Side-chain recognition between a helical minibinder and a phosphate-binding protein

The target is the phosphate ABC transporter substrate-binding protein of Sterolibacterium sp.: MNNHHMKHFRARLALLALLGGLGLSGQVQAEEPIVLVATSRNVPLAQLTARQVADLFLGQSLGELKLRPIDSSDETLRERFYQRVAGLSANRARAVWARLVFATRQMPPLEMSPEEAAQQLLTTGDAITYLYRDRLPKGTKVLLVLP

The starting binder has three helices: MSREERFEDLLREFAREFREILRGNRNFDEEVDELFSSLYRLIQRLQRAQHRADDDDEEPDEEEYEADIREFYRSVRRLRRFLRRKQQ

Predicted complex (target, then binder):
């Protein structure tokens, strides 16, 4: 009886060690497009650090700053953003938010297409989002460049 | 009670149930992340339904929203059972 449970327990521990040792940092073959973190032009802010951006998009306060983060429905763009500002996969960031919703009752950033997010930068005064450089509309303000 | 207030009350109820389970769980494996990520997608769907009702002048589909709320309940219960088994 207990031998079967011990074998399954050891097998799960070996699997976790194997997964932890197999970092999936794939080989980057070509330069990836530049991602910009941007906000509405009227926001009285010149720039943010990657940590400040990560904090904002993961439900942390930036003092009295009242920006509304918008997440992207473009999975590739989202993956690059969270990897660069927080070292998280997009799924890990979602899991963090699901836990935060229960712990704090804060709602996560609403997800929008890149096109919708770009419109929010132009039509509202409080949005912050991330977009590829060639998709950023004129009349917005860049707060951070993510190579 | 508005739909937004009802959803917040639901989240508050499950937060109390989850607190003790999450306190002892330090496993960050991919399976736990996938379960929370799936729950996150339900949260987004409910948010979009509320956002659409407020902005688009569209009459909300109340039956679809209630079905989404029921699916949320099932998903949370499933996650809770899974997390309790991992602690044993």

The site is a target helix spanning N91 to F102 and the loop after it. Arginines R92, R94, R99 and R105 lie among nonpolar residues such as W97, V101, F102, P108 and L110. The binder lays its second helix along this surface, while its other helices also reach F102. Swaps are always in the binder, and residues numbered above 88 belong to the target. All structures and binding effects described here are computed; none is measured.

1. L11I, R12E and V76F together are expected to leave affinity about unchanged, so the starting binder remains the current lead. I11 still touches target V101, and E12 replaces a like-charge approach to R105 with a salt bridge. Possibly offsetting this, position 76 loses F102, and binder E34 and S37 lose hydrogen bonds to N91.

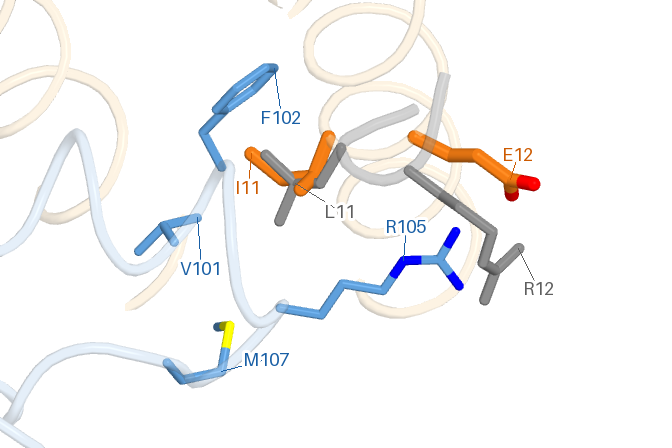
L11I and R12E near target V101, F102, R105 and M107, with old side chains gray, new ones orange and target residues blue. Throughout, dashed lines are the polar contacts of just the one model drawn; the text counts only contacts that most of the models share.

2. F14Y, A15L and Y40W are expected to reduce affinity greatly. In the lead, F14 rests against target F102, while Y40 lies on R94, W97 and P108 and hydrogen-bonds to target R78. All three replacements are larger, so crowding is plausible, but the variant has no reliable pose to inspect.

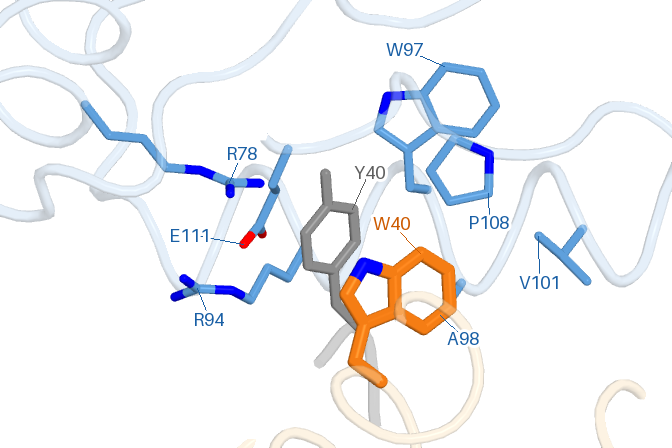
Y40W among target R78, R94, W97, A98, V101, P108 and E111.

3. With L39I, Y40W and Q47A, affinity is again expected to fall sharply, and the binding geometry is uncertain. L39 normally touches target F102, and alanine is probably too short to replace Q47 against M107 and L110. The recurrence of Y40W casts suspicion on it without isolating it.

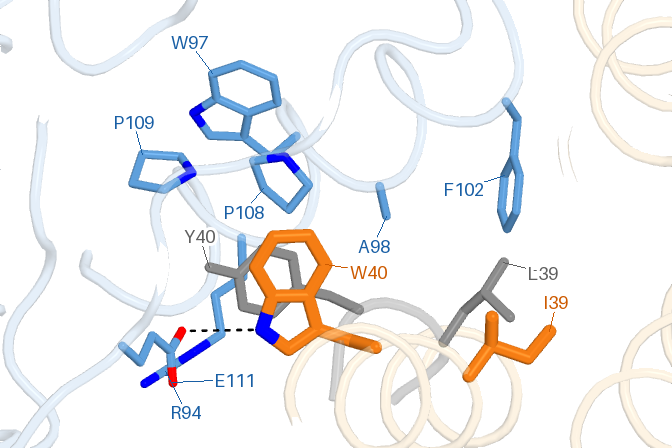
Y40W and L39I with target R94, W97, A98, F102, P108, P109 and E111.

4. L11I, R41M and Q47M are expected to enhance affinity, and this variant becomes the current lead. I11 now reaches target F102 as well as V101. M41 gives up a hydrogen bond to N91 but stays against R94 without repelling it. M47 trades a backbone hydrogen bond for nonpolar contact across M107, P108 and L110. Binder Y40 gains A98 and releases target R78. Less repulsion and better packing may both contribute.

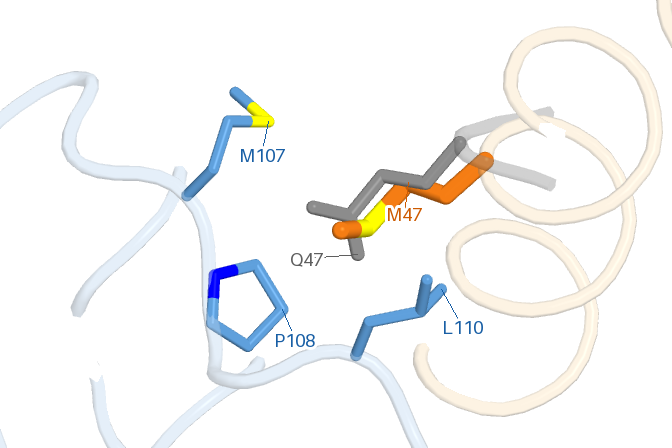
Q47M beside target M107, P108 and L110.

5. A large reduction in affinity is expected from D33F, F36I and Y40S. No dependable pose emerges. Phenylalanine cannot form D33's salt bridge to target R92, and the other swaps remove the rings covering R94, A95, W97, A98 and R99, probably leaving the target helix poorly covered.

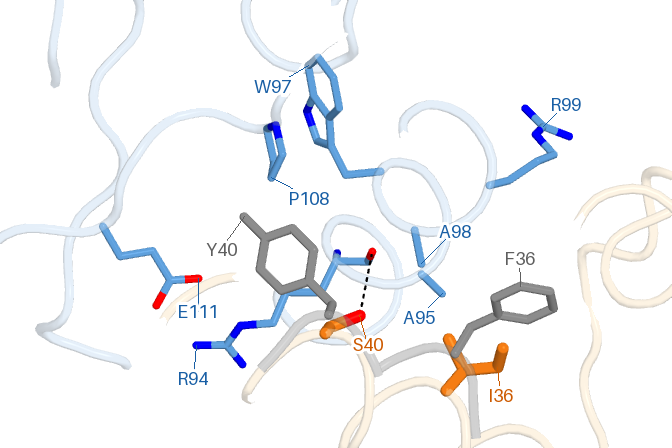
Y40S and F36I with target R94, A95, W97, A98, R99, P108 and E111.

6. The variant carrying L39K, Y40H and R48K is expected to reduce affinity substantially. K39 puts a charge where leucine met target F102, and that contact disappears. H40 hydrogen-bonds to E111 but loses W97 and A98, while binder F28 leaves R92. K48 touches L110 and bonds to the E111 backbone, yet the new polar contacts apparently cannot repay the lost packing.

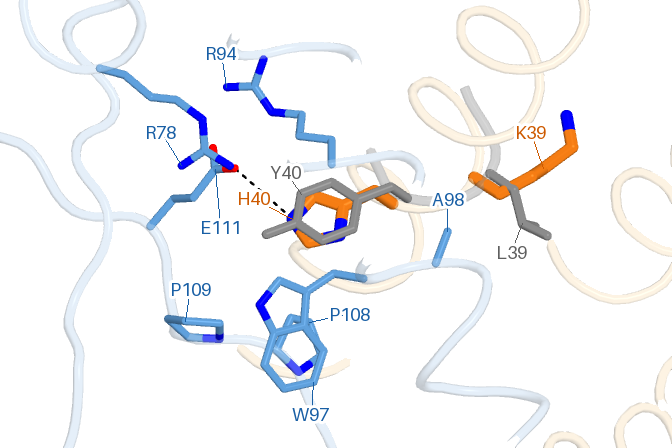
Y40H and L39K with target R78, R94, W97, A98, P108, P109 and E111.

7. F18M, D33Q and F72N are expected to lower affinity steeply, leaving the binder without a credible placement. F18 has no stable target contact in the lead. The other swaps neutralize the partner of target R92 and replace a ring beside F102 with a polar amide; either could be costly.

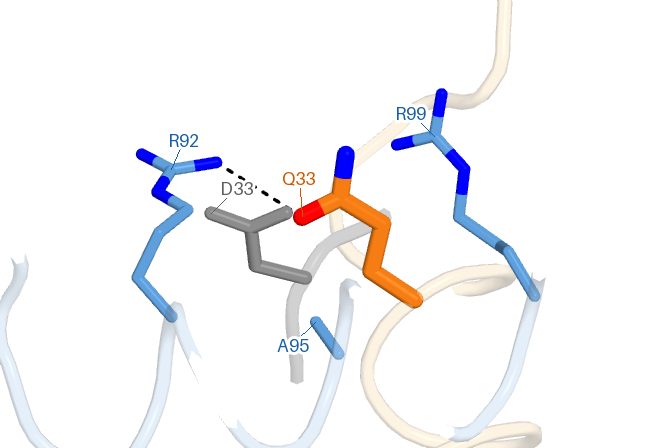
D33Q near target R92, A95 and R99.

8. For D33Y, I43G and F72L, the expectation is much reduced affinity, with the pose unresolved. The acid facing target R92 is again missing. Glycine removes the side chain that meets V101 and P108 and may loosen the binder's second helix, while leucine offers F102 no aromatic partner.

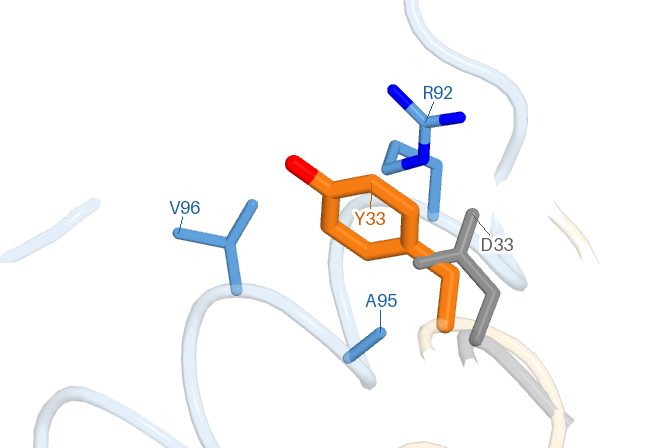
D33Y near target R92, A95 and V96, with the variant laid onto the earlier design's pose.

9. F18Y, R26N and Y40W are expected to reduce affinity markedly. The binder shifts, and W40 bonds to target E111 while losing W97 and A98, much as histidine does. Contacts from binder F28, S37 and I43 to R92, N91 and V101, respectively, also lapse. Neither Y18 nor N26 holds the target. Tyrosine seems to fit position 40 better than the larger indole.

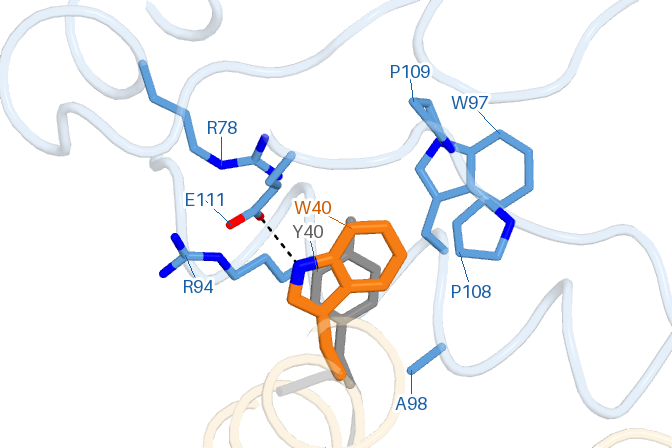
Y40W with target R78, R94, W97, A98, P108, P109 and E111.

10. R12E, F28E and Q44N are expected to have little effect on affinity, and the lead stands. E12 touches target R105 without a salt bridge, and E28 exchanges packing on R92 and R99 for a salt bridge to R92. N44 preserves glutamine's hydrogen bonds to the P109 and E111 backbone, suggesting that either amide serves.

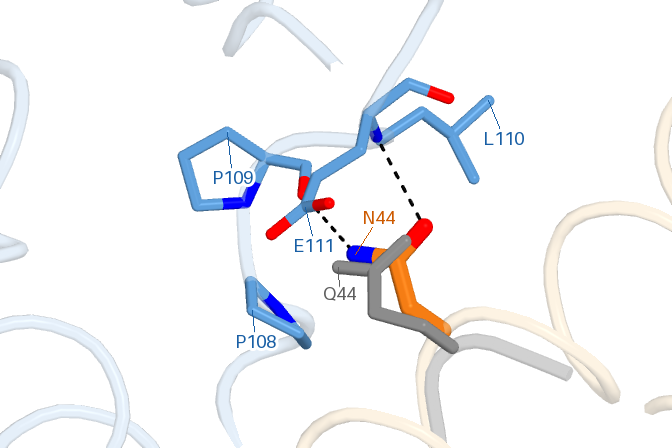
Q44N beside target P108, P109, L110 and E111.

11. F28E, V32E and S37A are expected to enhance affinity and are carried forward. E28 now pairs with both target R92 and R99, and E32 adds a salt bridge to R99 where valine made no lasting contact. A37 gives up serine's hydrogen bond to N91. Since the previous variant gains nothing with F28E, the benefit may need the second acid or the helix-favoring alanine.

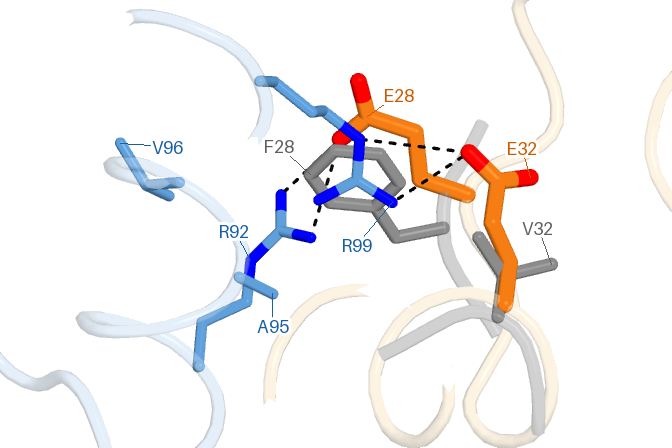
F28E and V32E with target R92, A95, V96 and R99.

12. Affinity is expected to hold roughly steady with R12E, R45G and H51W, which are not kept. E12 removes the like charge near target R105, and position 45 stays off the interface. W51 extends from L110 to M112 and E116, and binder R52 pairs with E116. Binder I43, however, loses V101 and P108, perhaps cancelling these peripheral gains.

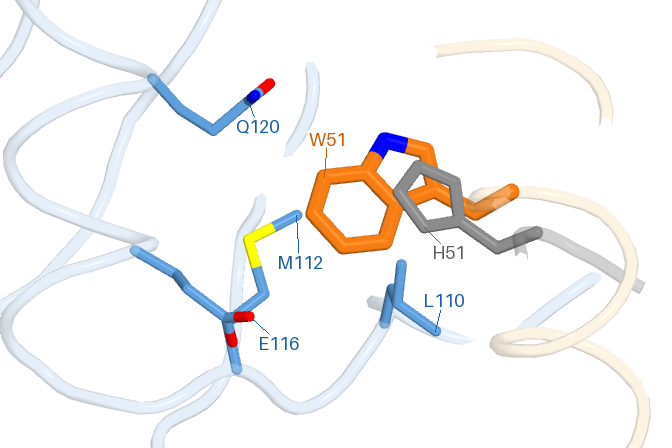
H51W with target L110, M112, E116 and Q120.

13. The swaps F14A, A15S and F18L are expected to enhance affinity, giving a new lead. A14 and L18 still touch target F102 despite being smaller, and S15 adds a hydrogen bond to its backbone. Binder F36 now reaches F102 and Y40 regains A98, although I11 loses F102 and I43 loses V101 and P108. Less bulk may let the target's ring settle better between the binder helices.

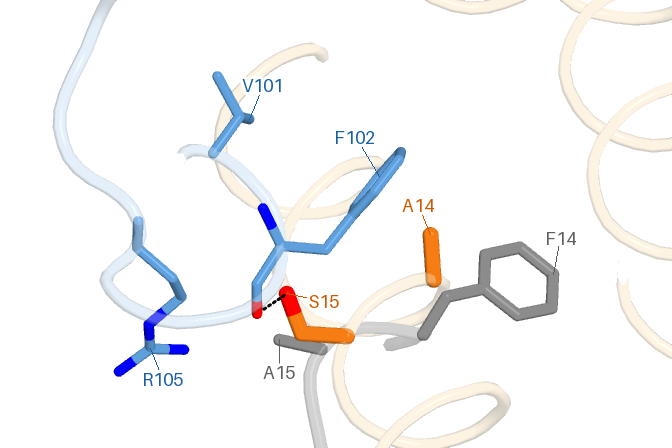
A15S and F14A near target V101, F102 and R105, with the old binder laid onto the new pose.

14. R26W, E32Y and Q44V are expected to reduce affinity severely, and no pose can be trusted. R26W removes a like charge near target R99, but E32Y removes a salt bridge to the same arginine. Valine also lacks the amide with which Q44 holds the P109 and E111 backbone. These losses plausibly dominate.

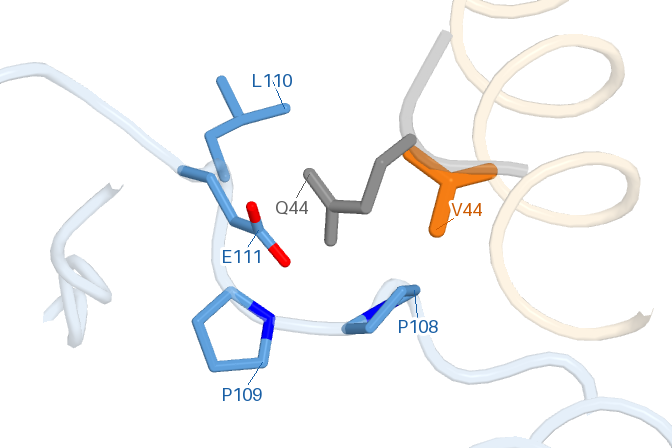
Q44V beside target P108, P109, L110 and E111.

15. Reduced affinity is expected from N25E, E28Y and Q44K. E25 makes no stable contact, and Y28 leans on target V96 and R99 in place of two salt bridges. K44 pairs with E111 but loses both backbone hydrogen bonds, and binder M47 leaves L110. One new charge pair seems insufficient compensation.

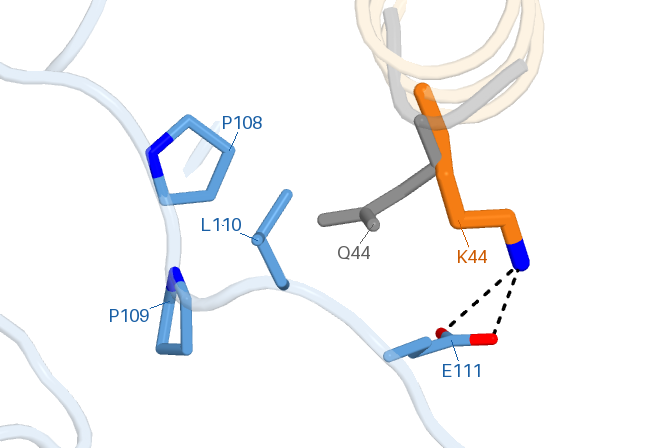
Q44K beside target P108, P109, L110 and E111.

16. E34N, Y73R and Q87N are expected to leave affinity much the same, so the lead is retained. N34 keeps the hydrogen bond to target N91, which seems not to require a charge. Positions 73 and 87 remain out of contact. Added packing by binder I43 and M47 brings no evident benefit.

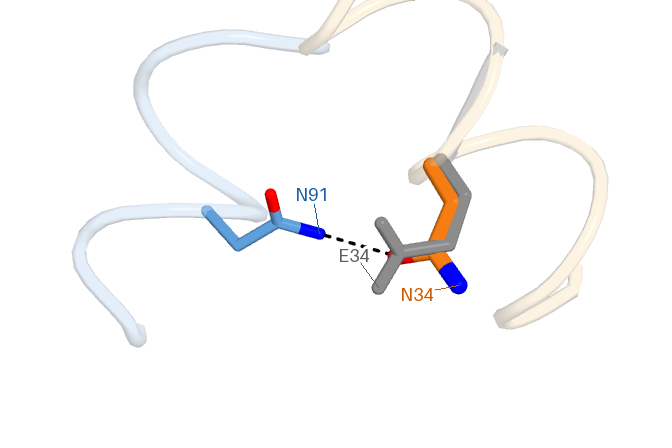
E34N beside target N91.

17. I11M, A14V and E28Q are expected to reduce affinity considerably. M11 moves from target V101 and R105 to F102. V14 still touches that ring and binder I43 gains it, but F36 loses it. Q28 offers a hydrogen bond to R92 in place of salt bridges to R92 and R99. Lost charge pairing and rearranged packing could each be responsible.

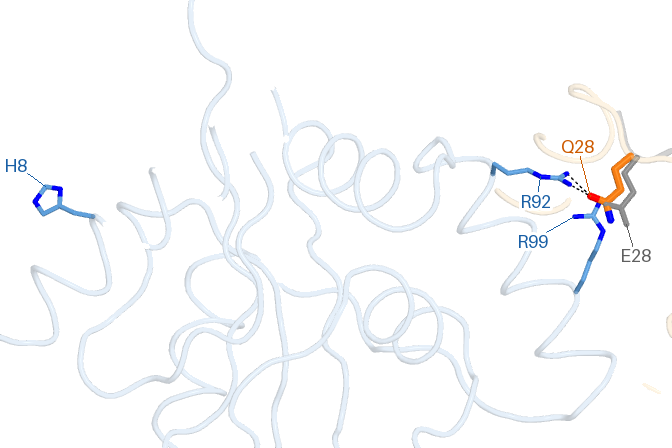
E28Q with target H8, R92 and R99.

The best design overall is variant 13, which accumulates L11I, F14A, A15S, F18L, F28E, V32E, S37A, R41M and Q47M. Its modelled interface is confident, and its affinity is expected to be greatly enhanced over the start: MSREERFEDLIREASRELREILRGNRNEDEEEDELFASLYMLIQRLMRAQHRADDDDEEPDEEEYEADIREFYRSVRRLRRFLRRKQQ

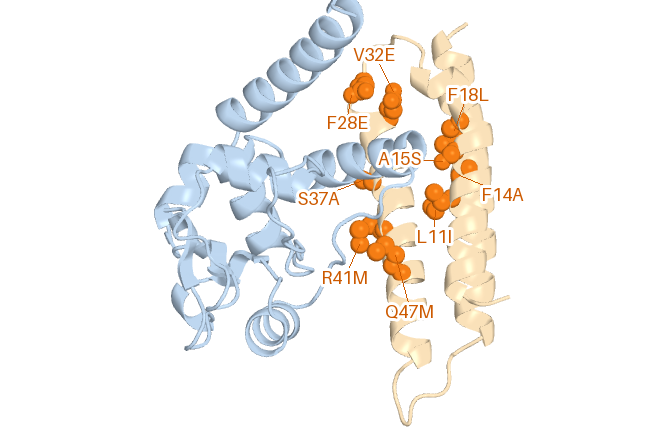
The final complex, with the target pale blue, the binder pale orange and side chains that differ from the start as orange spheres.

Because the swaps come in groups, the preferences of individual positions are inferences. The predictions favor a largely nonpolar cradle for target F102, formed by binder A14, L18, F36, L39 and F72, with S15 bonding to its backbone and I11 on neighboring V101. Along the target helix they favor tyrosine at binder position 40, against W97 and A98, and acids at 28, 32 and 33, facing R92 and R99. They also favor methionine at 41 beside R94, methionine at 47 against P108 and L110, and an amide at 44 for the loop backbone.

The predictions argue against replacing Y40 with tryptophan, histidine or serine, removing those acids or the amide, and putting lysine at 39 or asparagine at 72 beside F102. They show no net gain from variants that reverse the charge at binder position 12 or extend the interface from position 51.